The target was a class I SAM-dependent methyltransferase from Treponema pedis.

Target sequence: MYDIIAKNYSEIFPVDNGFSESIYKYYQEKNIKPQNIRILDVGCAVGDLSLKLSGYGFNIVGIDLSESMLAIAKSKICGQSNLKFEKLNMLDIQKLGKFDIVICFGNTVSHLKNEKEIEDFFIAVYNILNADGIFY

Starting binder sequence: MTKEELKKLALKLLEAAVELGQFIKDVLKDPKLTVSVRIKITKNGETLKVELEVSSKSPDTPEITVKAPAEEVLSKSIKEIFKEMLKEKN

In silico complex, binder last:
Amino acid sequence: MYDIIAKNYSEIFPVDNGFSESIYKYYQEKNIKPQNIRILDVGCAVGDLSLKLSGYGFNIVGIDLSESMLAIAKSKICGQSNLKFEKLNMLDIQKLGKFDIVICFGNTVSHLKNEKEIEDFFIAVYNILNADGIFY
Amino acid sequence: MTKEELKKLALKLLEAAVELGQFIKDVLKDPKLTVSVRIKITKNGETLKVELEVSSKSPDTPEITVKAPAEEVLSKSIKEIFKEMLKEKN
């Protein structure tokens, strides 16, 4: 299912432009330049949200477990150094360093198998958030 | 809320988010409506501001987003939370 959807994901599930713009405006009002902000996109799929955010100048790391979705996401990188995609389990995000925003949209959290994994994920999120950081 | 409180409440918060989303879909009875309930956590020093954020969208309407504090969601019935969210919508 994911592999078939991955080839057509952008055409079926368009990017939410309102969310990305709201993040940009939040930092603009604080006079914080996007290049000083690191964002983690947990469950990035084919990378449309990550790509949109990178267009504002944010530093984006997108992670997913689907190699077919990541292949599509990586194909969208056109030389920009502020956008990276990596295969990584959401329970291992502490390996990535610190972030100002962590995003976990859609049904990504439904892949956590039990209460222990849910607890571990949220603790990992807390640990990788910088001061005044936000999880969505 | 503290880190330890978040750890203890993480499952309950996810369950509440799912129940709230399903309740909203059932009440509105619009099969084209997309309802997304998210847990938003803002780190403020050593404490956390934890909210449930509800977004709804249909093909014919703009996206609407409202927020409820996690403490209220965990202490109140789903009907009470939904009524409070409707008051804040406008």

All structures and binding effects described here were computed, and none was measured in a laboratory.

The first trial changed the binder's L to V at position 48, which lay against target Y126, and A to V at position 68, which had no lasting contact. The model indicated improved binding, and both mutations were kept. V48 still met Y126, while binder E46 gained a backbone hydrogen bond to that tyrosine and binder I39 reached target F122. The smaller side chain may have let the binder settle closer.

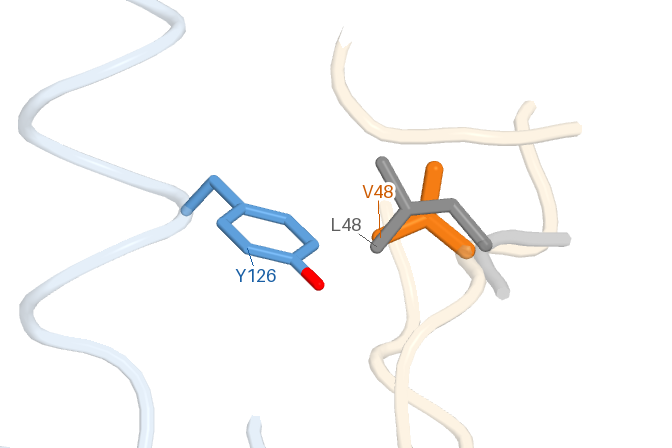
L to V at position 48 beside target Y126, with the old binder laid onto the new pose, the old side chain gray, the new one orange and target residues blue. Throughout, dashed lines are the polar contacts of just the one model drawn; the text goes by what most predictions agree on, which may be fewer bonds.

The second trial made T to I at position 42 and K to R at position 43. T42 had grazed target G133 and I134. K43 had rested on and hydrogen-bonded to target Y126 and L129, and paired its backbone with D132 and G133. This binder was predicted to bind more weakly than the best design so far. I42 leaned on I134, and R43 kept the lysine's contacts but lay near target K98, a possible source of repulsion.

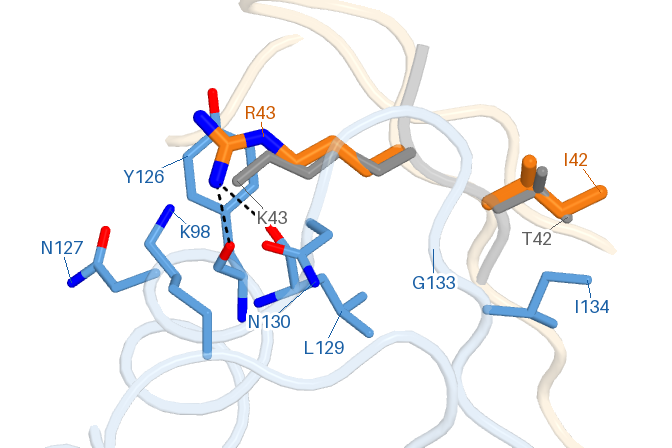
The mutations at positions 42 and 43, with target K98, Y126, L129 and I134.

The third trial combined K to R at position 43, N to K at position 44 and E to M at position 53. N44 had made no stable contact, and E53 had brushed target Y136. The variant was expected to keep about the same affinity and was not adopted. R43 preserved the lysine's hydrogen bonds, K44 skimmed target D132 and M53 lay against Y136, suggesting that arginine was tolerated.

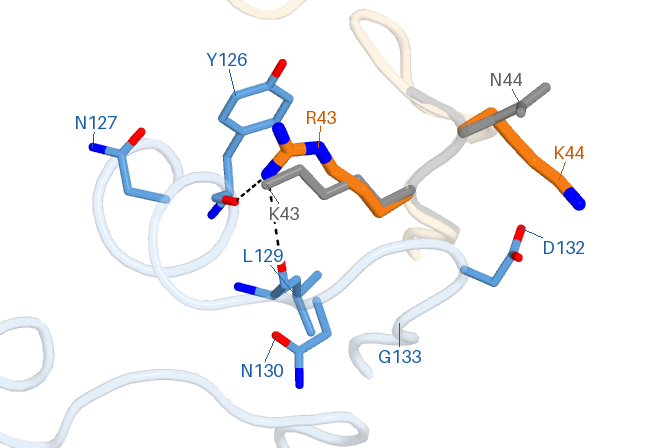
The mutations at positions 43 and 44, with target Y126, L129 and D132.

The fourth trial made G to R at position 21, previously without a partner, and E to Q at position 63, which had grazed target D16. Modelled binding improved, and both were carried forward. R21 formed a salt bridge with target E11, and the binder repositioned, bringing its L14 and V18 onto target Y9 and its T34 onto F13. The new charge pair, or the removal of an acid near D16, could have contributed.

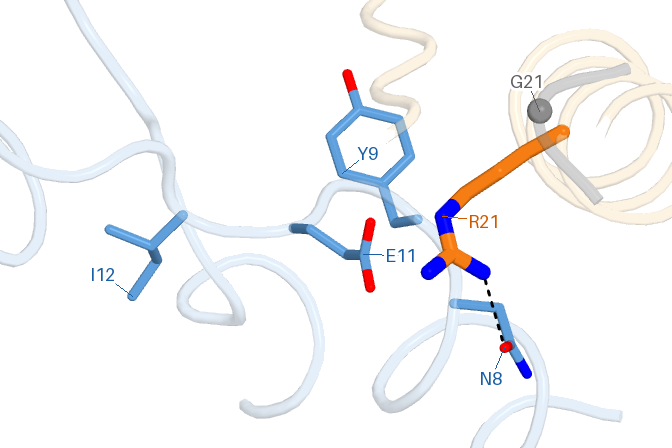
G to R at position 21, with target N8, Y9, E11 and I12.

The fifth trial made L to F at position 11, R to M at position 38 and K to M at position 43. The old residues had touched target Y2 and E115, F105, and the Y126 to G133 region, respectively. Predicted binding was weaker than for the best design so far. F11 and M38 reached more of the target, but M43 lost the hydrogen bonds to the Y126 and L129 backbone and the pairing with D132. Added nonpolar contact apparently did not compensate.

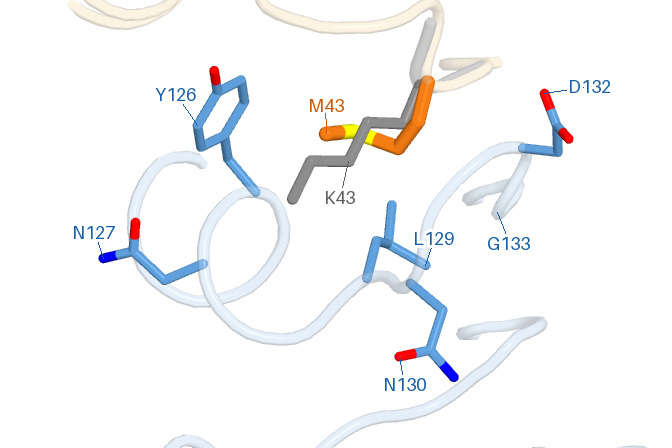
K to M at position 43, with target Y126, L129, D132 and G133.

The sixth trial made K to L at position 3, L to V at position 11 and I to M at position 39. K3 had touched target I123 and Y126 and hydrogen-bonded to N127, L11 had met Y2 and E115, and I39 had touched F122 and made a backbone hydrogen bond to Y9. The variant was predicted to lose affinity. V11 exchanged Y2 for I118, the binder moved, and both hydrogen bonds disappeared, which may explain the loss.

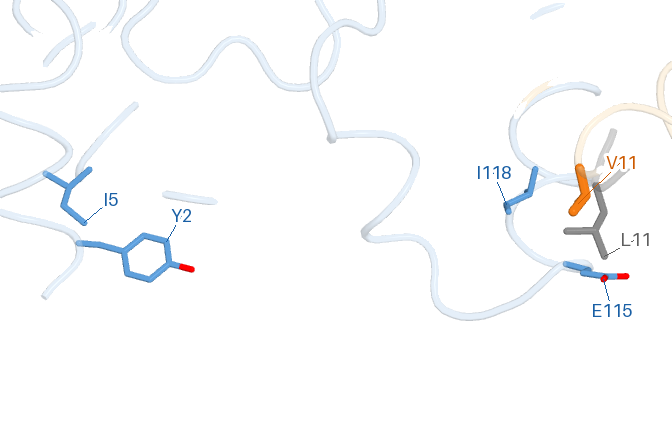
L to V at position 11, with target Y2, I5, E115 and I118.

The seventh trial made K to R at position 7, K to P at position 12 and E to M at position 53. K7 had lain against target E119 and I123, K12 had no partner, and E53 had brushed Y136. The model reported improved binding, and all three were retained. R7 formed a salt bridge with E119, M53 rested on Y136, and P12 made no lasting contact. The salt bridge was a plausible cause, though it was not tested alone.

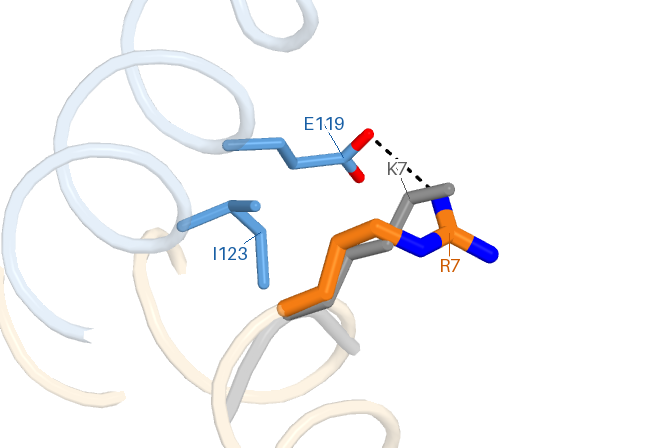
K to R at position 7, with target E119 and I123.

The eighth trial made K to M at position 3, K to E at position 40 and I to E at position 41. K3 had bonded to target N127, K40 had touched I134 and Y136, and I41 had lain against F122 and F135, pairing its backbone with the latter. This binder was predicted to bind far more weakly, and could not be placed reliably on the target. Burying a carboxylate against two phenylalanines would probably be costly, although the other mutations may have shared responsibility.

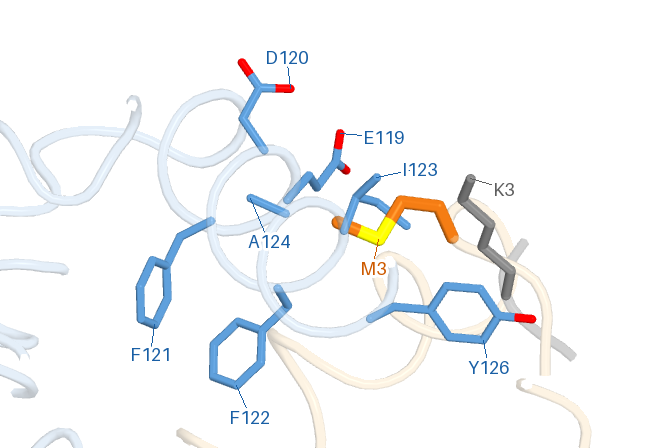
K to M at position 3, with the variant laid onto the earlier design's pose near target F122, I123 and Y126.

The ninth trial made A to I at position 10, E to D at position 46 and E to I at position 84. A10 had touched target F122, E46 had hydrogen-bonded to Y126, and E84 had no partner. Expected affinity stayed about level, and the variant was set aside. I10 additionally reached E119, but binder L6 left F122, binder L14 left V109 and I118, and D46 kept only the backbone bond. Gains and losses seemed to cancel.

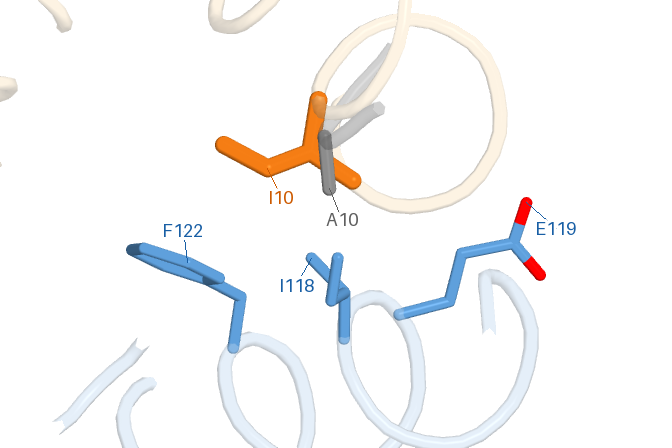
A to I at position 10, with target I118, E119 and F122.

The tenth trial made T to P at position 34, which had touched target E11 and F13, and T to I at position 42, which had grazed G133 and I134. Modelled binding was impaired. I42 met I134, but P34 lost its contacts, as did binder A17 and V18 with target Y9, and R21 with E11. Proline may have distorted the strand, though the isoleucine was not ruled out.

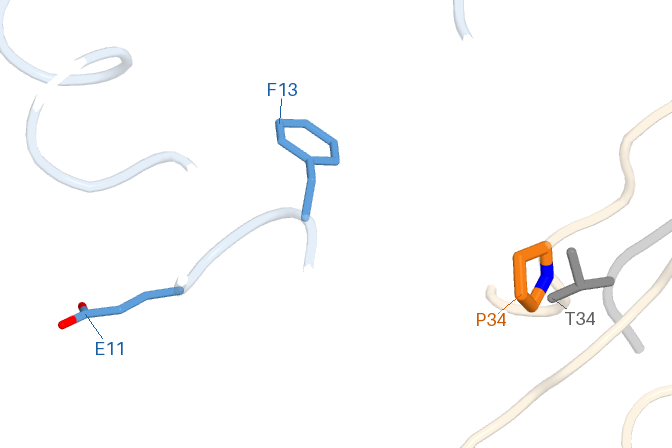
T to P at position 34, with target E11 and F13.

The eleventh trial made L to I at position 11, which had touched target M1, Y2 and E115, and K to E at position 43, which had bonded to the Y126 and L129 backbone. Predicted binding was far weaker than for the best design so far. I11 lost M1 and Y2, while E43 lost those bonds and sat near target D132. An acid probably suited neither that aspartate nor the backbone carbonyls at the end of the target's helix.

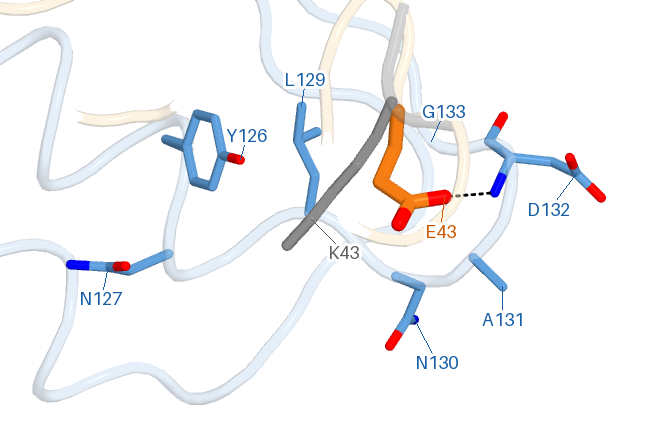
K to E at position 43, with target Y126, L129 and D132.

The twelfth trial made L to M at position 11, R to Y at position 21 and I to W at position 41. These residues had met target M1, Y2 and E115, E11, and F122 and F135, respectively. The variant was predicted to lose affinity. M11 exchanged M1 for I5, Y21 touched I12 without a salt bridge, and W41 left F122 for V125, Y126 and L129 while retaining F135. The lost charge pair or the bulky tryptophan could have been responsible.

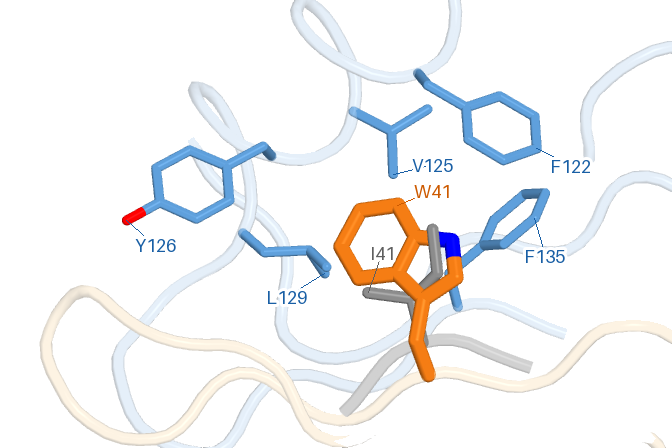
I to W at position 41, with target F122, V125, Y126, L129 and F135.

The thirteenth trial made L to N at position 9, A to I at position 10, K to R at position 43 and S to V at position 55. L9 had no partner, A10 had touched target F122, K43 had bonded to Y126 and L129 near K98, and S55 had met F13. The model indicated improved binding, and all four were kept. I10 spanned E119 and F122, R43 bonded to Y126 clear of K98, and V55 offered F13 a nonpolar surface. The contacts did not single out a cause, and the mutations at positions 10 and 43 had both appeared earlier without a gain.

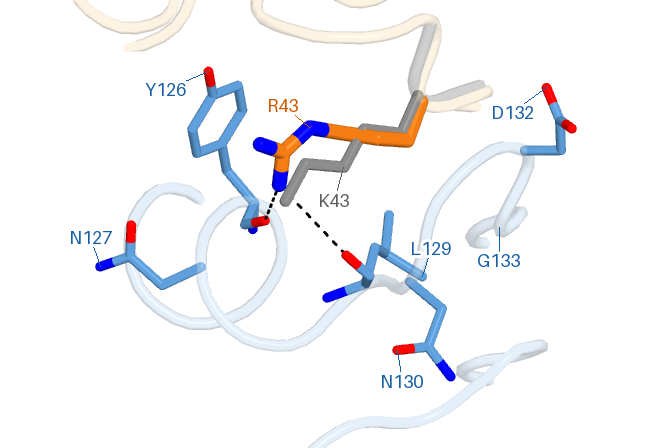
K to R at position 43, with target Y126, L129, D132 and G133.

The fourteenth trial made P to L at position 12, by now touching target M1, and V to A at position 55, against F13. This binder was predicted to bind about as strongly as the best design so far, which was retained. Both contacts survived, suggesting some freedom of size at these positions.

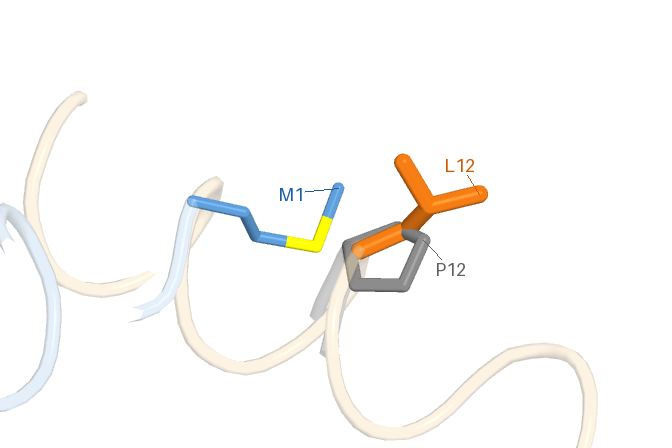
P to L at position 12, with target M1.

The fifteenth trial made K to N at position 32, T to I at position 42 and N to K at position 44. Only T42 had reached the target, lightly, at D132 to I134. Expected affinity was essentially unchanged, and the mutations were dropped. I42 rested on I134 and K44 formed a salt bridge with D132, perhaps too exposed to add much.

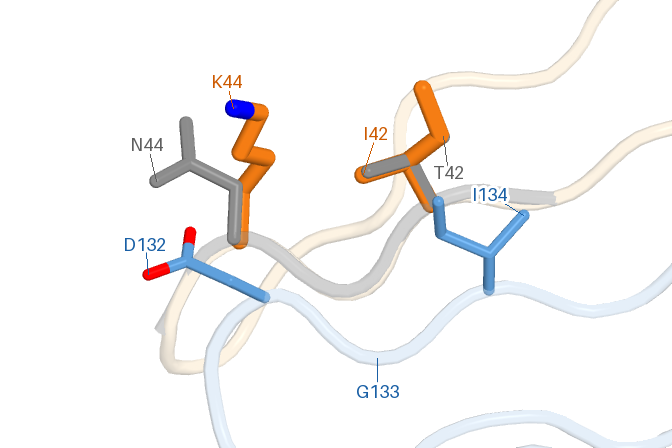
The mutations at positions 42 and 44, with target D132, G133 and I134.

The sixteenth trial made R to K at position 38, R to E at position 43, E to K at position 46 and Q to E at position 63. R38 had touched target F105, R43 and E46 had bonded to Y126, and Q63 had grazed V15 to N17. Modelled binding was greatly impaired, and no dependable complex emerged. Glutamate at position 43 again accompanied a large loss, though an acid near target D16 may also have mattered.

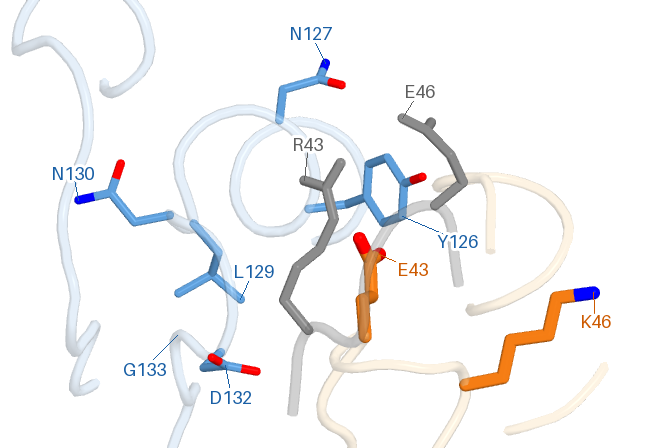
The mutations at positions 43 and 46, with the variant laid onto the earlier design's pose near target Y126, L129 and D132.

The best design overall came from the thirteenth trial. It was predicted to bind far better than the starting binder, with a confidently modelled interface.

Final binder sequence: MTKEELRKNILPLLEAAVELRQFIKDVLKDPKLTVSVRIKITRNGETVKVELMVVSKSPDTPQITVKVPAEEVLSKSIKEIFKEMLKEKN

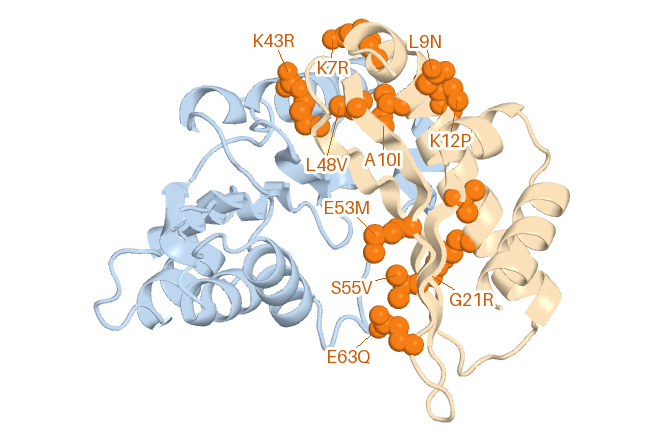
The final complex, with the target pale blue, the binder pale orange and side chains that differ from the start as orange spheres.

The predictions favored a binder that paired its first strand with the target's. Position 41 was best served by a medium-sized hydrophobic residue against target F122 and F135, and position 43 by lysine or arginine hydrogen-bonding to the backbone at Y126. Along the binder's helix, they favored K3 beside target N127, R7 against E119 and D120, and aliphatic residues at positions 10, 11, 14 and 18 covering I5, Y9, I118 and F122. Binder V48 and M53 supplied nonpolar contact with target Y126 and Y136. Arginine at position 21 accompanied a gain, although its salt bridge was not among the final contacts. The variants predicted to bind worse, all carrying several mutations, argued against acids at positions 40, 41 and 43, tryptophan at 41, proline at 34, replacing L11, and exchanging K3 or the basic residue at 43 for a nonpolar side chain.